# Nanobody mutations against an Arsenophonus phage tail assembly chaperone

The target was a phage tail assembly chaperone from Arsenophonus.

Target sequence: MAKFTLIPKPTFKANVLIPVAGKKEPEVVTFTFNHKAMSELETMREMPIDEFYQQIIADWAIEEPYHADNLKLLFDNYPPAASAISTTYYSELLGQREKNS

Starting nanobody, numbered sequentially along the chain: QVQLVESGGALVQPGGSLRLSCAASGFTNIVYTDSWYRQAPGKEREWVAAIFSLGGFTSYEDSVKGRFTISRDDARNTVYLQMNSLKPEDTAVYYCARLTVNRGKPELYWGQGTQVTVSS

Co-folded model of the target and the binder:
């Protein structure tokens, strides 16, 4: 039942492209994100960056469980992941070149 | 046709400074991340720094923190990498990259690279 409402679904899924050293093609990893209103995201700009990612990420399709320590490990082992997540998150929220409104 | 063109690579002495530029053209996206990568001879390409298009969020690889600064000039559609306190270990071809996501599909675009050599 995909009806437009003023209260969005609490989460959405999107694919994040993570470049991996030594591989010809980046890995595509599906994340489940928490929907945040743009006004809320504006206030979140001042929070520590690790807390920001914990607030916007609800889950991931990586075999290891999603939690704060593993998120830190992702960023330590795959430094491009943080900016890739941000780009994907905001692109989906702003509907960049998408037909949905 | 989208394009990323790096410039500013040069030979510099250890301890010196250099500013790289990456001019972007043909892109219509408002959400993207620009990054610098580098590849030394015989090594894998490694991420160096990134800057997010919708704000001043920047990030850096540990070995360049405090020495390198990534910045944007929106009027010129150009991303910069200011490199200070250069070391021989910074010798590499530096690549500009742009990540865009459209309709849930991420794409990574690359420039041609610019050579930076840090040597006496």
């Amino acid at each position: 039942m995909a009806k437009f409402t003023l209260i969005p679904k609490p989460t959405f899924k999107a694919n994040v492209l993570i470049p991996v050293a030594g591989k010809k093609e980046p890995e595509v990893v599906t994340f489940t994100f928490n929907h945040k209103a743009m006004s809320e995201l504006e206030t979140m700009r001042e929070m520590p960056i690790d807390e920001f990612y914990q607030q916007i990420i609800a889950d991931w399709a990586i075999e290891e469980p999603y939690h704060a320590d593993n998120l830190k490990l992702l960023f330590d082992n795959y430094p491009p992941a943080a900016s890739a997540i941000s780009t994907t998150y905001y692109s989906e929220l702003l509907g960049q070149r998408e037909k949905n409104s | 046709q989208v394009q990323l063109v790096e410039s500013g690579g040069a030979l510099v002495q250890p301890g010196g400074s250099l500013r790289l530029s990456c001019a972007a053209s043909g892109f219509t996206n408002i959400v993207y991340t620009d990054s610098w990568y580098r590849q030394a001879p015989g090594k894998e390409r490694e991420w160096v720094a990134a800057i997010f298009s919708l704000g001043g969020f920047t990030s850096y690889e540990d070995s360049v923190k405090g020495r390198f600064t990534i910045s944007r000039d929106d009027a010129r559609n150009t991303v910069y990498l200011q490199m200070n306190s250069l070391k021989p270990e910074d010798t590499a071809v530096y690549y500009c990259a742009r990540l865009t996501v459209n309709r849930g599909k991420p794409e990574l675009y690359w420039g041609q690279g610019t050579q930076v050599t840090v040597s006496s």

Nothing was measured in a lab: structures and outcomes alike were computed predictions.

## Trial 1: Val31Leu and Thr33His

In the binder's CDR1, Val31 lay against target Thr87, Tyr90 and Ser91, with a backbone hydrogen bond to Gln96. Binder Thr33 touched target Ser83 and hydrogen-bonded to Thr87.

The prediction for this pair was a large setback, and the starting nanobody remained the working design. No reliable binding pose emerged. The larger side chains may have crowded the target helix, but neither could be blamed alone.

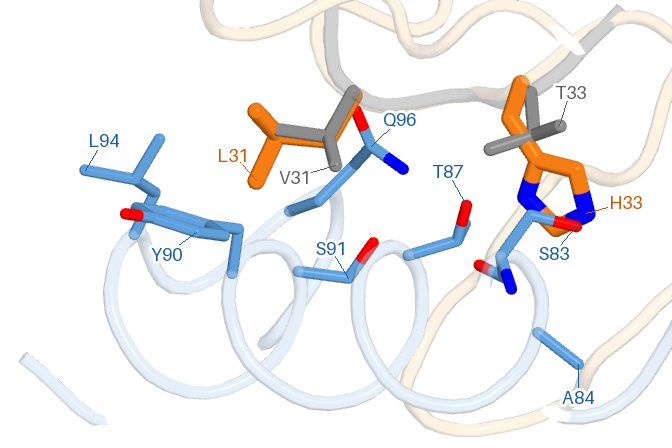
Val31Leu and Thr33His laid onto the earlier pose, with old side chains gray, new ones orange and target residues, including Ser83, Thr87 and Tyr90, blue. Throughout, dashed lines are the polar contacts of just the one model drawn; the description keeps to bonds found in a majority of the models.

## Trial 2: Tyr32Phe and Pro106Thr

Binder Tyr32 grazed target Thr87, while Pro106 in CDR3 rested on target Leu17.

Our model suggested that these mutations hardly affected recognition, and neither was kept. Both contacts persisted. Elsewhere, CDR1 gained contacts with target Asn100, while binder Leu99 lost target Thr87. The tyrosine hydroxyl and proline ring seemed dispensable.

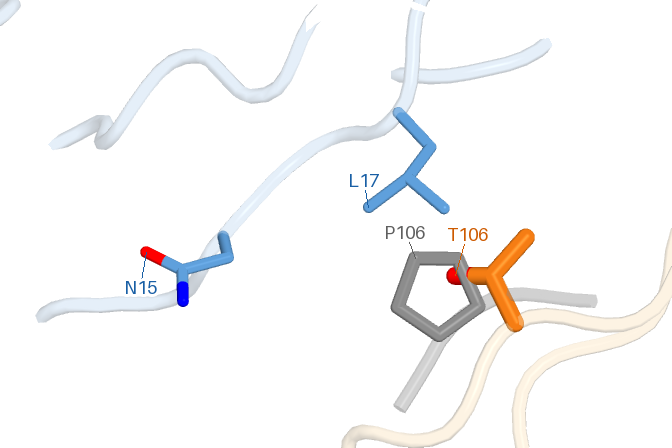
Pro106Thr beside target Asn15 and Leu17.

## Trial 3: Asn102Gln

Asn102 in CDR3 sat against Gln96 and Arg97 of the target's C-terminal loop.

Asn102Gln gave a worse predicted binder and was dropped. The variant could not be placed with confidence, so a poor fit of the longer amide was only a possible explanation.

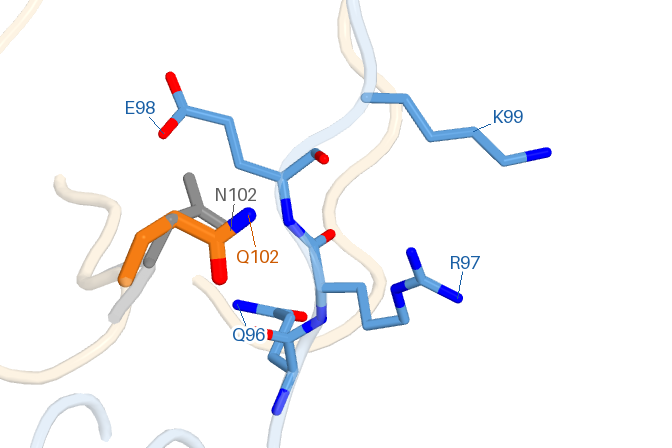
Asn102Gln with target Gln96, Arg97, Glu98 and Lys99.

## Trial 4: Glu107Asp

Glu107 in CDR3 made only glancing contact with target Leu17.

In predicted binding, the Glu107Asp variant was essentially unchanged, and the working design kept glutamate. The aspartate lay near target Glu98, also negatively charged, but any repulsion apparently mattered little.

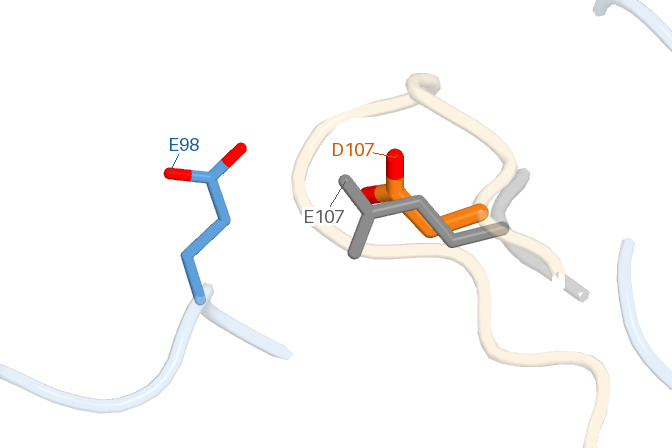
Glu107Asp near target Glu98.

## Trial 5: Ile30Pro and Leu99Thr

The backbone of Ile30 in CDR1 hydrogen-bonded to target Gln96, and Leu99 in CDR3 contacted target Ala84 and Thr87.

The computed result was a major setback, with no dependable pose, and both mutations were discarded. Proline restricts the backbone and lacks an amide hydrogen, while threonine offers less nonpolar surface than leucine. Either could have been responsible.

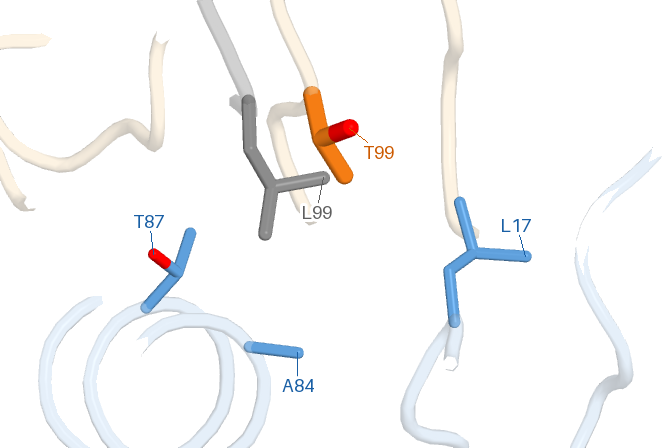
Leu99Thr with target Leu17, Ala84 and Thr87.

## Trial 6: Thr33Val

This mutation replaced only binder Thr33, which touched target Ser83 and hydrogen-bonded to Thr87.

Our model suggested that Thr33Val severely hindered recognition, so threonine stayed. The bound arrangement became uncertain. Valine has nearly the same shape, with a methyl in place of the hydroxyl, which pointed to the hydroxyl's hydrogen bonding as important.

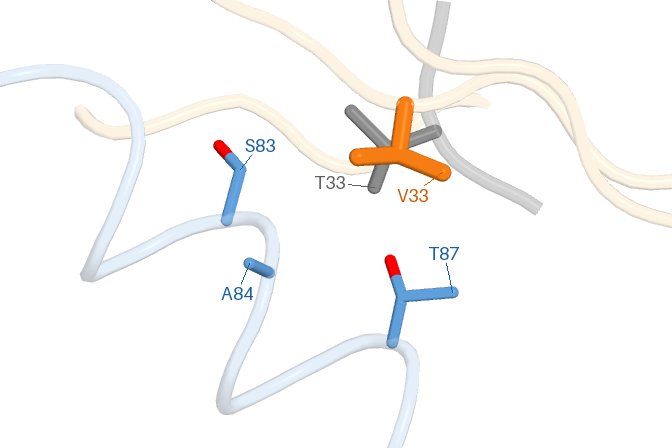
Thr33Val with target Ser83, Ala84 and Thr87.

## Trial 7: Val31Ser

Binder Val31, nestled against target Thr87, Tyr90 and Ser91, became a smaller, polar serine.

Val31Ser brought no real change in predicted binding and was not adopted. Serine still touched target Tyr90 and Ser91 and hydrogen-bonded to the Thr87 backbone. The binder lost backbone hydrogen bonds to target Gln96 but gained bonds to Asn100 and contact with Leu94, so gains may have balanced losses.

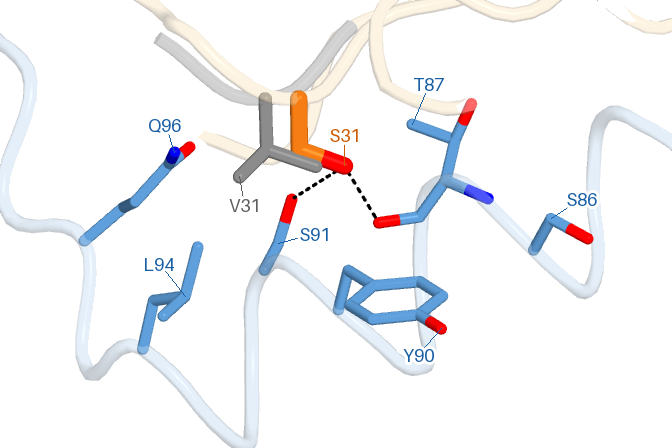
Val31Ser among target Thr87, Tyr90, Ser91 and Gln96.

## Trial 8: Thr33Pro

Proline replaced binder Thr33, the neighbor of target Ser83 and hydrogen-bond partner of Thr87.

Modelled binding of the Thr33Pro variant was greatly impaired, and it was set aside. No trustworthy pose was found. Like valine, proline removed the hydroxyl, and it may also have distorted the backbone.

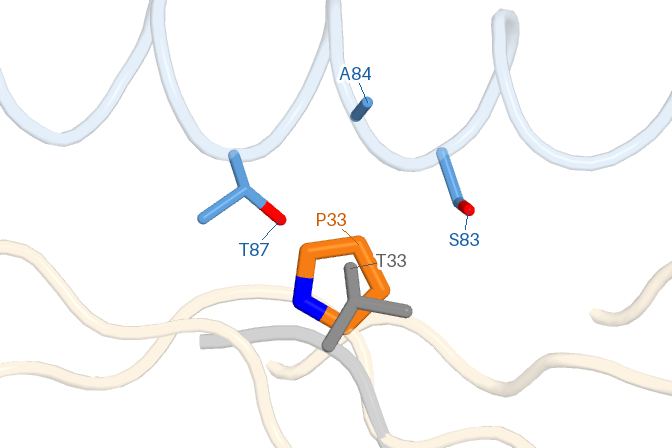
Thr33Pro laid onto the earlier pose, with target Ser83, Ala84 and Thr87.

## Trial 9: Gly55Phe

Gly55 in CDR2 had no consistent contact with the target.

The prediction for Gly55Phe was a large improvement, and this variant became the working design. The new ring lay against target Arg45 and Tyr90. Aromatic rings pair well with both tyrosine and arginine's flat, charged end, so covering this patch probably explained the gain. Nearby, binder Phe57 lost contact with target Ile49.

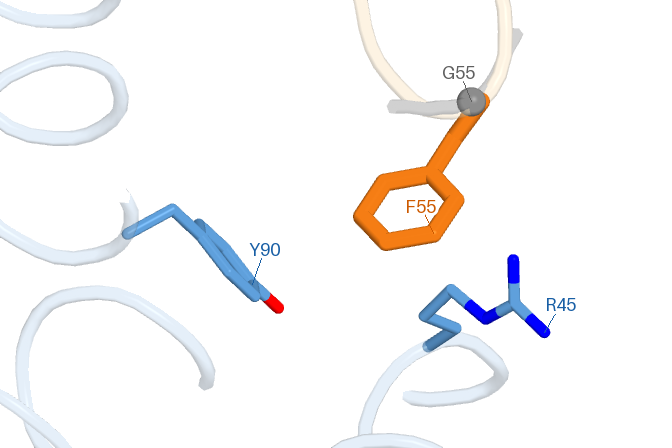
Gly55Phe with target Arg45 and Tyr90.

## Trial 10: Val31His

Binder Val31 now touched target Thr87, Tyr90, Ser91 and Gln96, retaining its backbone bond to Gln96.

Our model suggested that Val31His strongly hindered recognition, and valine was retained. The complex had no convincing pose. Since serine had been tolerated, the site probably lacked room for a bulky ring.

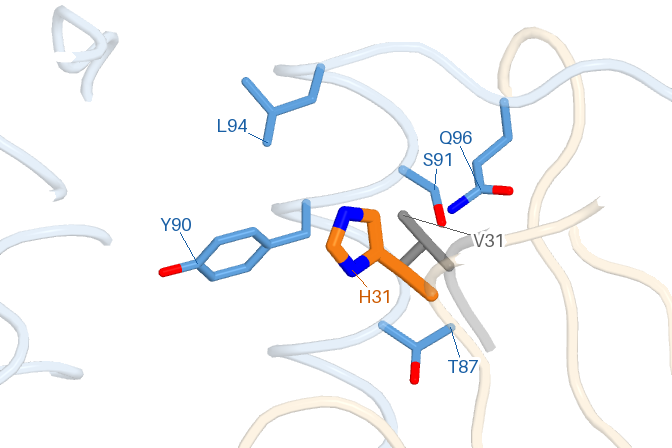
Val31His among target Thr87, Tyr90, Ser91 and Gln96.

## Trial 11: Tyr32Leu

Tyr32 in CDR1 only brushed target Thr87.

Tyr32Leu gave a far worse predicted binder, without a reliable pose, and was rejected. So faint a contact did not explain the loss. Given the tolerance of phenylalanine in trial 2, an aromatic ring here may have supported the loop's shape.

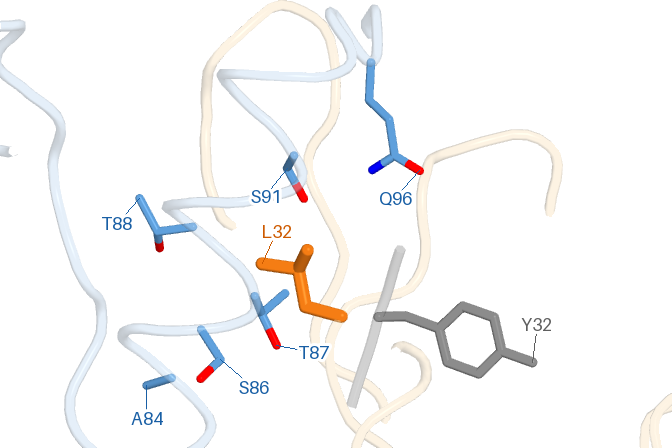
Tyr32Leu laid onto the earlier pose, with target residues including Thr87, Thr88 and Ser91.

## Trial 12: Ala50Tyr and Gly104Asn

Ala50 in CDR2 scarcely reached target Ser83, and the backbone of Gly104 in CDR3 hydrogen-bonded to target Glu92.

In predicted binding, the double variant was improved, and both mutations joined the working design. Binder Tyr50 covered target Pro80 and Ser83. Binder Asn104 kept the bond to target Glu92, touched Ala14 and Asn15, and hydrogen-bonded with Asn15 through both backbone and side chain. Binder Tyr37 lost target Pro19. The added ring, the bonding to the target strand, or both could have helped.

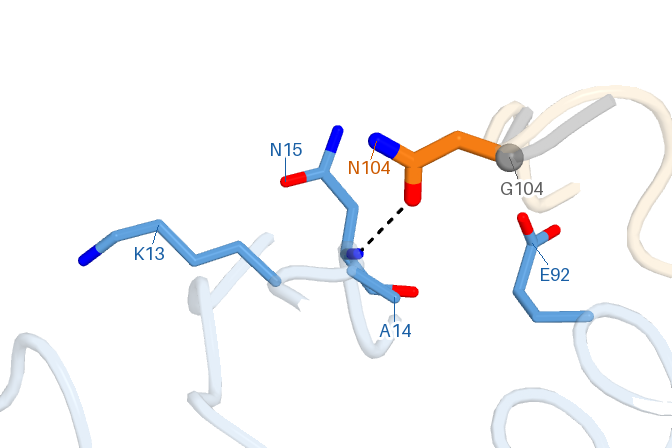
Gly104Asn with target Lys13, Ala14, Asn15 and Glu92.

## Trial 13: Thr28Leu

Thr28 in CDR1 lightly touched target Glu98, Lys99 and Asn100.

The computed result for Thr28Leu was a neutral change, and it was not carried forward. Leucine found no lasting target contact, suggesting that this position contributed little.

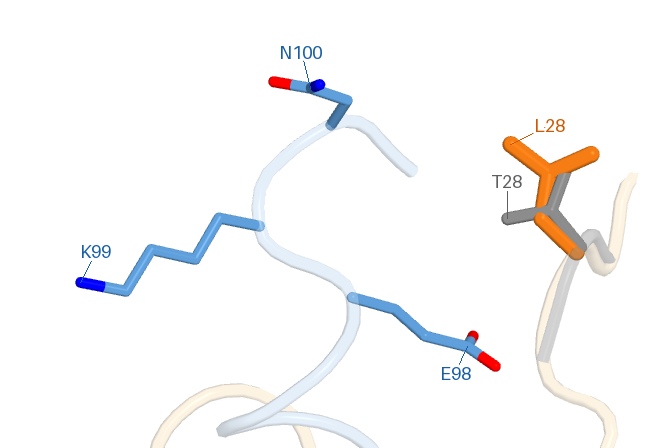
Thr28Leu near target Glu98, Lys99 and Asn100.

## Trial 14: Tyr50Asn and Leu99Arg

Binder Tyr50 rested on target Pro80 and Ser83, while binder Leu99 contacted target Leu17, Ala84 and Thr87.

Our model suggested that the pair greatly hindered recognition, and the working design stood. No pose was well supported. Losing the ring or forcing a long, charged side chain into a largely nonpolar patch could each have hurt.

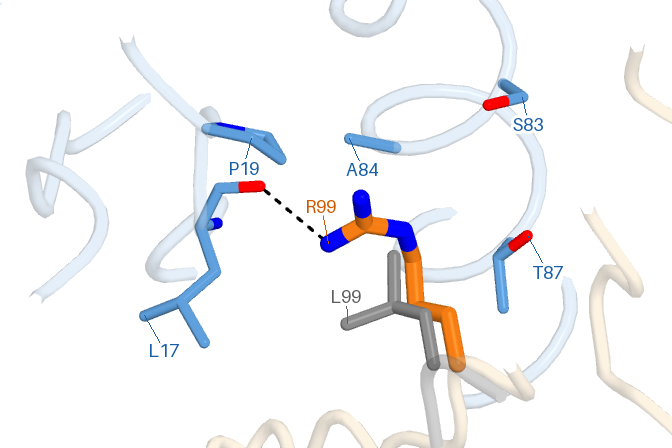
Leu99Arg with target residues including Leu17, Ala84 and Thr87.

## Trial 15: Phe57Trp

Phe57 in CDR2 no longer made steady contact with the target.

Phe57Trp gave a better predicted binder and entered the working design. Tryptophan reached target Ile49 and Phe52, probably because its larger ring system spanned the gap to this hydrophobic patch. Binder Thr33 also gained a hydrogen bond to the target Ser83 backbone, and binder Tyr37 regained target Pro19.

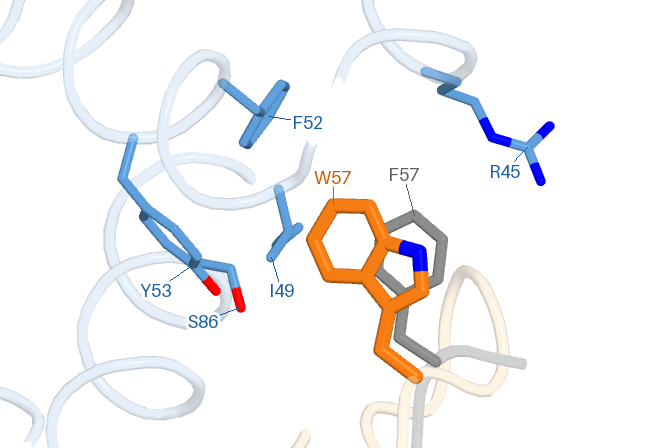
Phe57Trp with target residues including Ile49, Phe52 and Tyr53.

## Trial 16: Thr33Ser and Asn104Gly

Binder Thr33 hydrogen-bonded to target Ser83 and Thr87, while binder Asn104 engaged target Ala14, Asn15 and Glu92.

Modelled binding of this variant was impaired, and neither mutation was kept. Serine held the bond to target Thr87 but lost Ser83. Glycine gave up the target strand and only grazed Glu92. The binder also lost hydrogen bonds from its Ile30 and Asn102 to the target's C-terminal loop. Either mutation could have contributed to the decline.

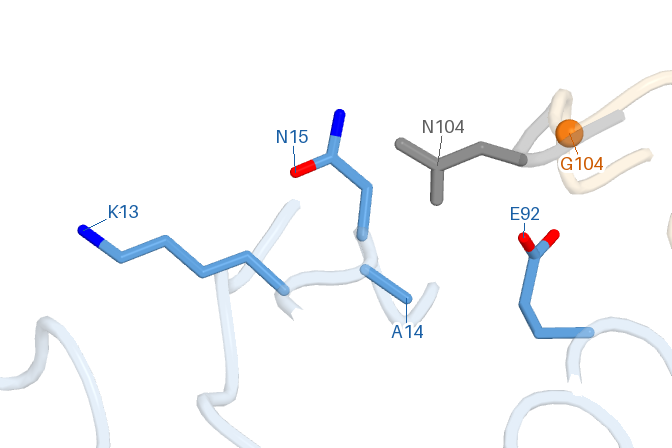
Asn104Gly with target Lys13, Ala14, Asn15 and Glu92.

## The best design

The best design carried Ala50Tyr, Gly55Phe, Phe57Trp and Gly104Asn. It had a confidently modelled interface and ranked far above the start in predicted binding.

Final sequence: QVQLVESGGALVQPGGSLRLSCAASGFTNIVYTDSWYRQAPGKEREWVAYIFSLFGWTSYEDSVKGRFTISRDDARNTVYLQMNSLKPEDTAVYYCARLTVNRNKPELYWGQGTQVTVSS

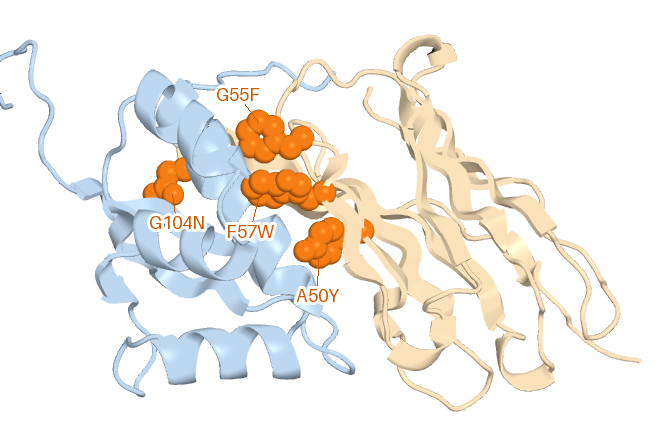
The whole final complex, with the target pale blue, the binder pale orange and side chains that differ from the start as orange spheres.

## What this target wants from a binder

The predictions favored a close fit along the target helix bearing Ser83, Thr87 and Tyr90. On the binder, this meant a hydrogen-bonding threonine at 33, a small valine or serine at 31, and an aromatic ring at 32. Binder Leu99 supplied nonpolar contact, though it was only changed in paired mutations. Binder Trp47, Phe52, Leu54 and Val101 also lined the interface but were never varied.

Around that center, the predictions favored large aromatics in CDR2: above all phenylalanine at 55 against target Arg45 and Tyr90, then tryptophan at 57 against target Ile49 and Phe52. Binder Tyr50 and Asn104 were favored as a pair, reaching target Pro80 and Asn15 respectively.

The predictions argued against histidine at binder position 31, leucine at 32, loss of the hydroxyl at 33 and glutamine at 102. With less certainty, because these came in pairs, they also disfavored proline at 30 and polar or charged side chains at 99.